# Fitting a helical minibinder to an NTF2 family protein

The starting design is a 64-residue minibinder that rests its third helix against the target and tucks its C-terminal tail into a largely hydrophobic pocket. The target is a nuclear transport factor 2 (NTF2) family protein from *Sinimarinibacterium flocculans*, possibly just one domain of it.

Target sequence: MKAIDCAEIERQCSQLVAKFALYVDHRRYADVLALFTSDGSFSRPGLSVSGRQQMSAWLDSRPGNWVTCHFCGPTVFETMDAGEARAVTCVTVYQGEESAGSIPRLELPAALVEYQDVFRRTDDGWRIASRNVKPIMAKGAS

Starting binder: VVEELEREFERAVKEKNFRAAKRVLKRVKRELAEARRRGDEEEAEEFSELLEMVEIQHTFMKLA

Co-folded model of the target and the binder:
Amino acid sequence: MKAIDCAEIERQCSQLVAKFALYVDHRRYADVLALFTSDGSFSRPGLSVSGRQQMSAWLDSRPGNWVTCHFCGPTVFETMDAGEARAVTCVTVYQGEESAGSIPRLELPAALVEYQDVFRRTDDGWRIASRNVKPIMAKGAS
Amino acid sequence: VVEELEREFERAVKEKNFRAAKRVLKRVKRELAEARRRGDEEEAEEFSELLEMVEIQHTFMKLA
């Protein structure tokens, strides 16, 4: 018997994915950092950061007038054991900018991406050890 | 003008100057719209190609 059942691992790790989207879209960057392991990494085209200092600097650099919505589909687990899980989540990303306090006009999604995640069990629970953002479709692609 | 805007955008991305990147994107869109209004098919094609590159990179800058 495994030390932790698979359903509980799925529940905890799926919450990490959902919380990331909520926290980043709400500019709750300290809460975003807490979702990762202390040595955790994040990469997307044009950005690769590792550890709390680099990740915090990246998040803090995001302009305050950006409005984003990361709409996540279900997280699909590819591998899972007591200490590590790997999964993919399809994410629809809306992007806009606030002007004069007005809600931005809703446009078509700016991107559809995959979060390719590695989760690691720590003494304080499950955390994101690595996220790679893979664009599938993007505004501006020919 | 197209090559100048492309260089300006590349610099903005490298320097993480999001405001400058946004300004270039807006200018490329405006130039394309004006070229189309004038019926300048060659210029419109040039700005359309630049817009594709600039817009995808601008999208990538915002991804989390």
């Amino acid at each position: 018997m495994k030390a932790i059942d698979c359903a509980e691992i799925e529940r905890q790790c799926s919450q990490l994915v959902a919380k990331f989207a909520l926290y980043v879209d709400h500019r709750r960057y300290a809460d975003v950092l807490a979702l990762f392991t202390s040595d955790g990494s994040f990469s997307r085209p044009g950005l690769s950061v590792s550890g709390r200092q680099q990740m915090s600097a990246w998040l803090d650099s995001r302009p305050g007038n950006w409005v984003t919505c990361h709409f996540c589909g279900p997280t699909v687990f590819e591998t899972m054991d007591a200490g590590e899980a790997r999964a993919v989540t399809c994410v629809t990303v809306y992007q806009g900018e606030e002007s004069a306090g007005s809600i931005p006009r809703l446009e078509l999604p700016a991107a559809l991406v995959e979060y390719q995640d590695v989760f690691r069990r720590t003494d304080d629970g499950w955390r994101i050890a690595s996220r790679n953002v893979k664009p599938i479709m993007a505004k501006g692609a020919s | 003008v197209v090559e100048e805007l492309e260089r300006e955008f590349e610099r903005a991305v490298k320097e993480k100057n999001f405001r400058a990147a946004k300004r270039v994107l807006k200018r490329v869109k405006r130039e394309l719209a004006e070229a189309r209004r004038r019926g300048d098919e060659e210029e419109a094609e040039e700005f359309s190609e630049l817009l594709e590159m600039v817009e995808i990179q601008h999208t990538f800058m915002k991804l989390a």

The binder's Leu63 and Ala64 occupy the pocket, while the backbones of Phe60, Met61 and Leu63 hydrogen-bond to target Arg44. From the second helix, Phe18 and Lys22 reach the rim. All structures and outcomes here are computed, not measured in an assay. Each candidate carries one or two substitutions and is compared with its parent, the best design up to that point.

## The rim and the third helix

The first candidate changes Lys16 to Leu, in a binder loop where the lysine makes no lasting contact with the target. Applied to the parent, this substitution is predicted to favor binding. Leu16 lies against target Leu47 and Ser61, and binder Phe18 also reaches Ser61, although binder Lys62 loses a salt bridge to target Glu97. A nonpolar side chain probably covers surface that the flexible, charged lysine left exposed. Leu16 is carried forward.

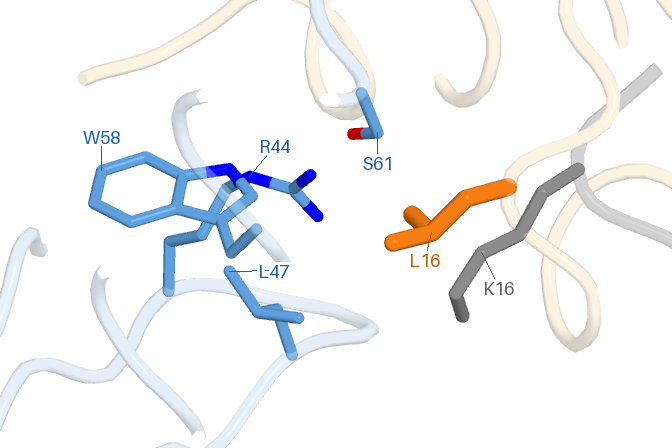
Lys16 (gray, the old side chain) to Leu (orange, the new one), with target Arg44, Leu47, Trp58 and Ser61 in blue. Dashes in these pictures mark polar contacts in a single prediction; the text follows the consensus of the predictions, so the two can differ.

The next candidate pairs Leu51 to Tyr with Phe60 to Ala. In the parent's third helix, Leu51 touches target Ala141, and the Phe60 ring rests on target Pro45 and Pro135. This pair greatly weakens the predicted interaction. Tyr51 only grazes Ala141, and Ala60 keeps its backbone hydrogen bond but reaches neither proline. Aromatic rings pack well against proline, so the missing ring is a likely cause, though Tyr51 may contribute. The parent stays.

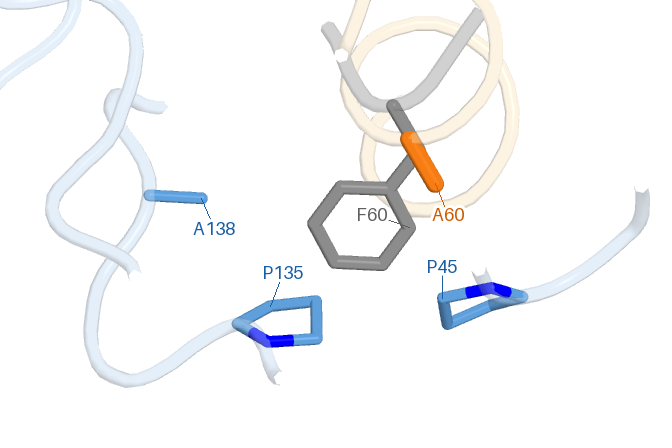
Phe60 to Ala, with target Pro45, Pro135 and Ala138.

Leu51 to Lys is then combined with Leu63 to Lys, replacing the leucine beside target Ala141 and the one that sits on target Val93 and Val113. In short, the prediction is far worse. The binder has no reliable modelled placement, so there are no new contacts to read. Burying a charge between valines would be costly, which makes Lys63 the likelier culprit. Neither lysine is kept.

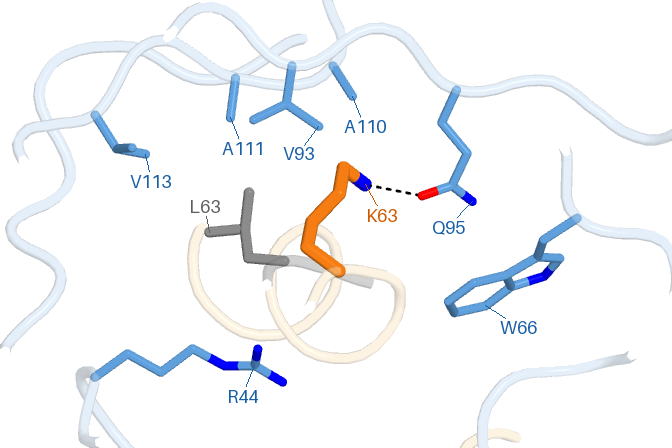
Leu63 to Lys, with target residues including Arg44, Val93 and Val113.

Another candidate changes Glu55 to Gln and Phe60 to Tyr, at the binder's contacts with target Ala141 and the two prolines, respectively. Introducing both leaves the predicted affinity about the same, and the parent is retained. Both new residues preserve those contacts. The proline patch seems to accept either aromatic ring, and position 55 appears not to need a negative charge.

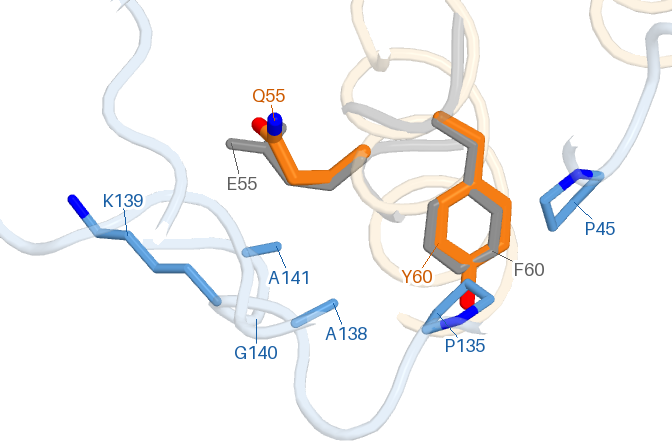
Phe60 to Tyr and Glu55 to Gln, with target Pro45, Pro135 and Ala138 through Ala141.

Lys22 to Glu reverses the charge of a second-helix residue that forms a salt bridge with target Glu97. One would expect this variant to bind about as tightly as the parent, which remains in place. The model now puts two negative charges close together, yet the penalty is not evident. Water may screen this pair, leaving the original salt bridge worth little.

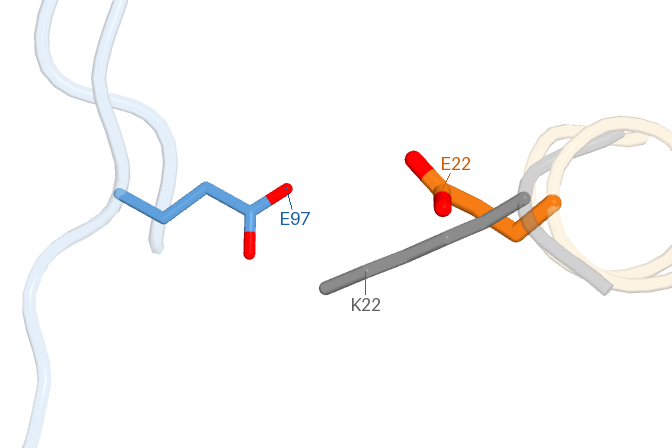
Lys22 to Glu, with target Glu97.

## The pocket and its entrance

Glu52 to Asp comes with Ala64 to Leu. Glu52 merely brushes target Ala141, whereas the terminal Ala64 nestles against target Phe20, Val24 and Trp58 and hydrogen-bonds through its backbone to target His70 and Tyr115. Together the substitutions are predicted to disfavor binding, and both are dropped. Asp52 is hardly in contact. Leu64 adds packing against target Arg62 and His70 but loses the His70 hydrogen bond, and binder Leu63 loses its bond to target Arg44. The larger side chain may push the tail out of position.

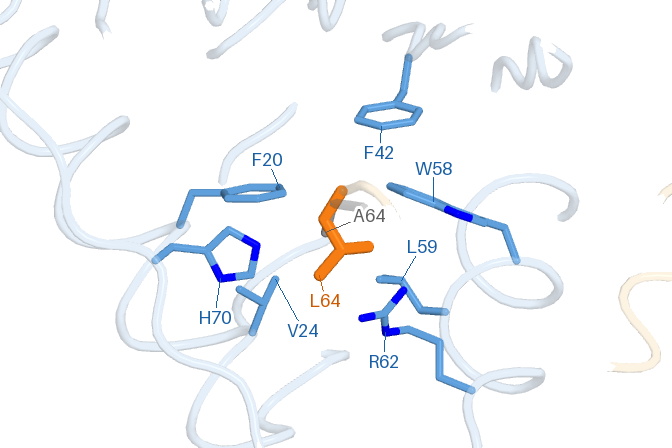
Ala64 to Leu, with target residues including Phe20, Val24, Trp58 and His70.

The following candidate carries Glu55 to Pro and Lys62 to Trp. Glu55 touches target Ala141, while Lys62 lies along target Trp66 and Gln95 and bonds through its backbone to target Arg62. The computed interaction is much weaker, and the parent stands. The model cannot place this binder with confidence. Proline lacks the amide hydrogen that a helix needs, so Pro55 plausibly distorts the helix leading to the tail. The result says little about tryptophan itself.

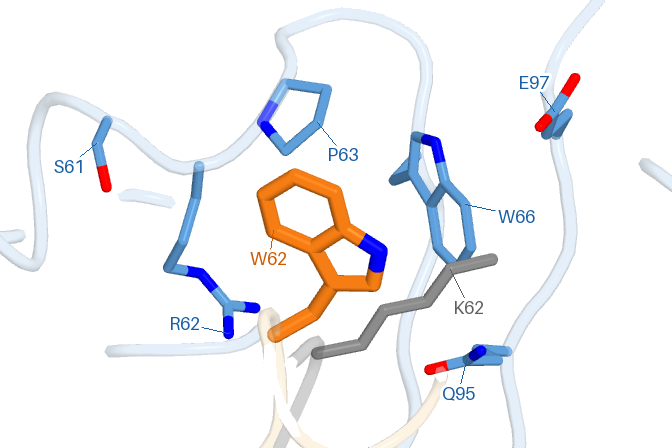
Lys62 to Trp, with target residues including Arg62, Trp66, Gln95 and Glu97.

Ala64 to Leu returns, now alongside Leu16 to Gln, which replaces the binder's contact with target Leu47 and Ser61. In a word, the predicted result is worse, so neither is adopted. Gln16 still touches Leu47 and gains a hydrogen bond to target Arg44, but leaves Ser61. Leu64 again gives up the bond to target His70. Two setbacks sharing Leu64 suggest crowding in the pocket, although neither isolates it.

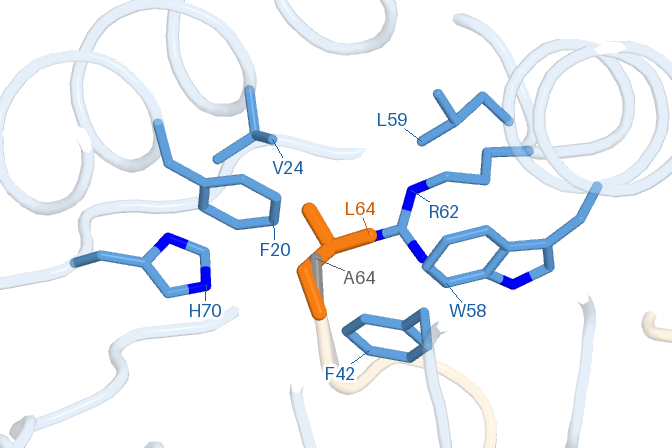
Ala64 to Leu, with target residues including Phe20, Trp58, Arg62 and His70.

Lys62 to Trp is next paired with Phe18 to Tyr. The parent's Lys62 rests on target Trp66 and Gln95, and its Phe18 on target Ser61, Pro63 and Trp66. Introducing the pair increases the predicted affinity, and this candidate becomes the parent. Tyr18 keeps the ring's packing and adds a hydrogen bond to Ser61. Trp62 spreads farther, onto target Thr68, Gly96 and Glu97. Either could explain the gain, and the tolerance of Trp62 here points to Pro55 as the earlier problem.

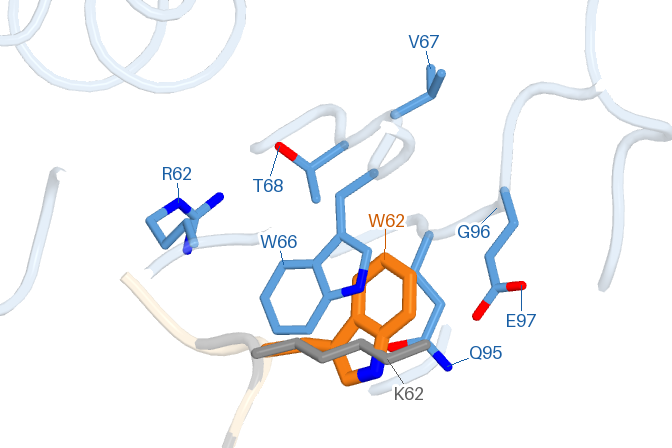
Lys62 to Trp, with target residues including Trp66, Thr68, Gln95, Gly96 and Glu97.

## Along the target's C-terminal loop

One candidate joins Glu8 to Arg with Thr59 to Asn. Glu8, in the first helix, has no stable target contact, while Thr59 touches target Ala110 and hydrogen-bonds to the backbone of target Lys139. This variant is expected to bind about as well as the parent and is not carried forward. Arg8 stays out of contact. Asn59 keeps both interactions and also packs against Lys139, suggesting that either small polar residue can do the job.

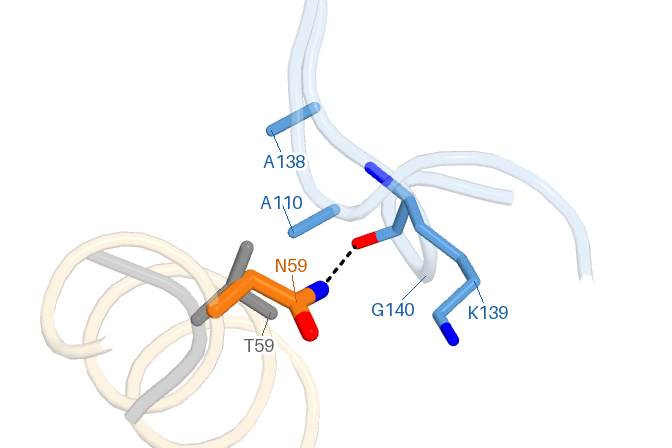
Thr59 to Asn, with target Ala110, Ala138, Lys139 and Gly140.

Lys22 to Tyr and Glu55 to His alter the salt bridge to target Glu97 and the contact with target Gly140 and Ala141. Applied to the parent, they disfavor binding in the prediction and are discarded. Tyr22 scarcely reaches Glu97, and binder Tyr18 loses its hydrogen bond to target Ser61, while His55 gains bonds to the backbone of target Lys139 and Gly140. Since Glu22 was tolerated, the missing salt bridge is an unconvincing explanation. The lost Tyr18 bond may matter, but the contacts do not settle the cause.

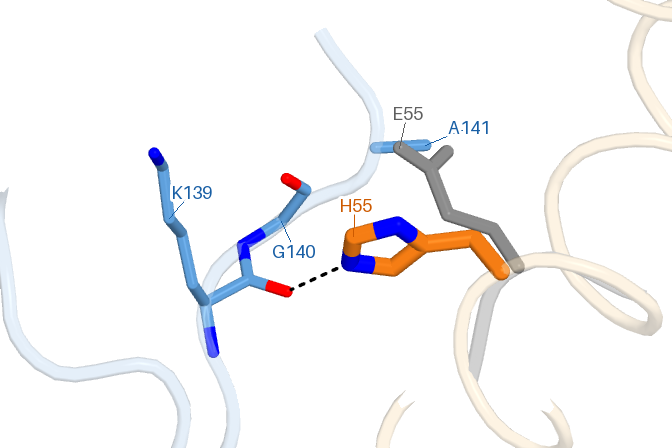
Glu55 to His, with target Lys139, Gly140 and Ala141.

## The tail and its neighbors

Trp62 to Lys is combined with Ala64 to Pro. Trp62 covers the target from Trp66 across to Glu97, and Ala64 makes backbone bonds to target His70 and Tyr115. The pair weakens the predicted interaction, leaving the parent unchanged. Lys62 covers less surface, and Pro64 stays in the pocket but makes neither hydrogen bond. Proline's constrained backbone may suit this site poorly, though the two effects cannot be separated here.

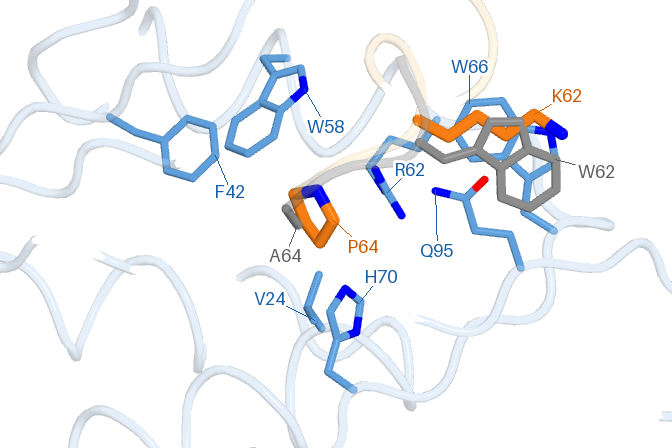
Ala64 to Pro and Trp62 to Lys, with target residues including Trp58, Trp66, His70 and Gln95.

Leu16 to Phe and Ala64 to Thr enlarge two binder residues: the leucine now lying on target Leu47, Trp58 and Ser61, and the alanine in the pocket. The computed verdict is much worse, and both are set aside. Phe16 touches the same residues, and Thr64 still hydrogen-bonds to target His70 and Tyr115, but binder Trp62 loses its backbone bond to target Arg62. A branched, polar threonine may fit the pocket badly, although these modest contact changes do not account for so large a drop.

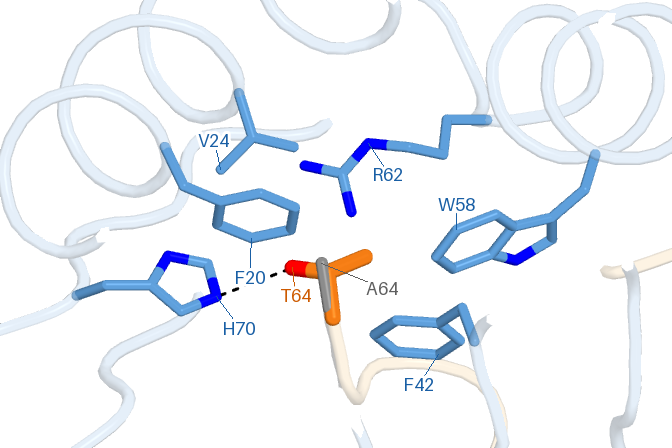
Ala64 to Thr, with target residues including Phe20, Val24, Trp58 and His70.

Thr59 to Asn and Trp62 to Lys are now made together, changing the contact with target Ala110 and Lys139 and the broad one around target Trp66 and Gln95. Introducing them raises the predicted affinity, making this the new parent. Asn59 preserves the threonine's interactions. Lys62 loses the backbone bond to target Arg62, but hydrogen-bonds to Gln95 and touches Trp66 and Ala110, while binder Phe60 gains target Ala138. The two may settle better in combination, though neither is tested alone. Evidently the larger footprint of tryptophan is dispensable.

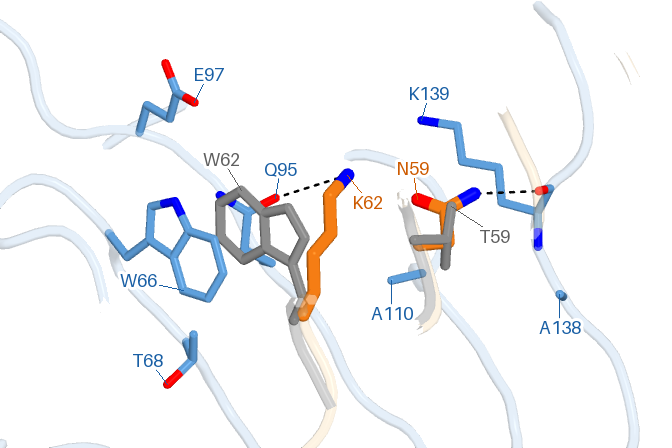
Trp62 to Lys and Thr59 to Asn, with target residues including Trp66, Gln95, Ala110 and Lys139.

Tyr18 to Arg accompanies Leu63 to Phe. Tyr18 bonds to target Ser61 and packs against target Pro63 and Trp66, while Leu63 sits on target Val93 and Val113. One would expect this variant to bind far more weakly than the parent, which is kept. No dependable binding arrangement emerges. Arginine may be a poor replacement for the ring at the rim, or phenylalanine may be too bulky for the space beside the valines.

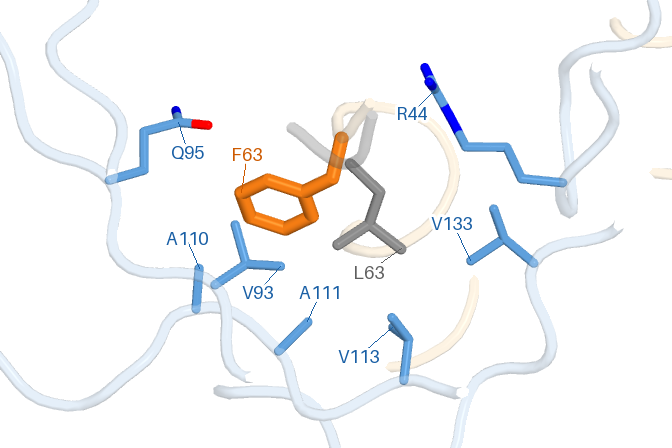
Leu63 to Phe, with target residues including Val93, Val113 and Val133.

Leu51 to Arg and Ala64 to Trp replace the contact with target Ala141 and the methyl group beside target Phe20, Val24, Trp58 and His70. The combination is predicted to disfavor binding strongly and is not kept. Arg51 bonds to the backbone of target Gly140. Trp64 loses Phe20 and His70 and instead meets target Leu59, Arg62 and Trp66, while binder Met61 loses its bond to target Arg44. The indole probably cannot fit where alanine sits.

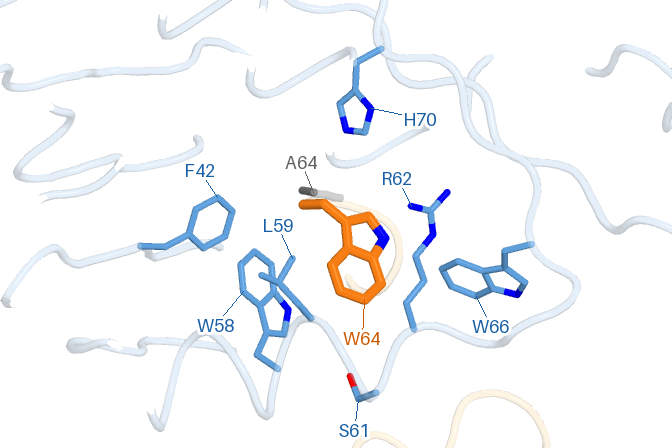
Ala64 to Trp, with target residues including Trp58, Leu59, Arg62, Trp66 and His70.

## What the target wants from a binder

The best design carries Lys16 to Leu, Phe18 to Tyr and Thr59 to Asn, with lysine restored at position 62. It is predicted to bind far better than the starting design, and its interface is modelled with confidence.

Final binder: VVEELEREFERAVKELNYRAAKRVLKRVKRELAEARRRGDEEEAEEFSELLEMVEIQHNFMKLA

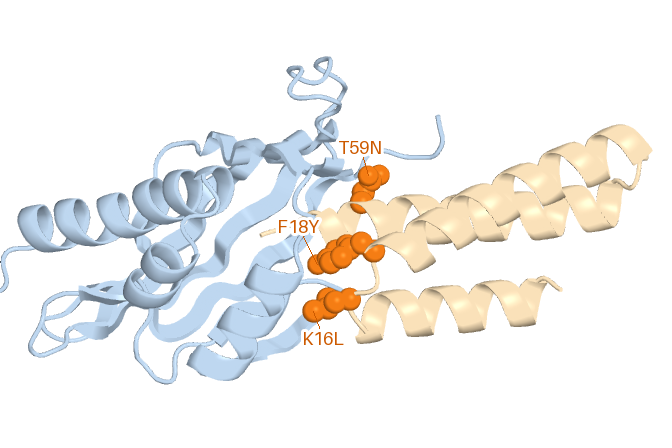
The final complex, with the target pale blue, the binder pale orange and side chains that differ from the start as orange spheres.

The predictions favor a tail that fits closely and keeps its backbone hydrogen bonds to target Arg44, His70 and Tyr115. That means an aromatic ring at binder position 60 against the target's prolines, leucine at 63 against its valines, and a small alanine at 64. Every candidate replacing Leu63 or Ala64 has weaker predicted binding, though each also carries a second substitution.

At the rim, the predictions favor leucine at binder position 16, the one gain traced to a single substitution, and an aromatic residue at 18, where tyrosine can bond to target Ser61. Position 59 suits a small polar residue that reaches the backbone of target Lys139. Position 62 accepts lysine or tryptophan, with lysine preferred in the combination that includes Asn59. The charge at 22 appears to matter little.

The changes to avoid, by the same predictions, are added bulk at the end of the tail, charge at 63, loss of the ring at 60 and proline at 55 or 64. Leu51 is also safest left alone, since all its replacements occur in candidates predicted to bind much more weakly.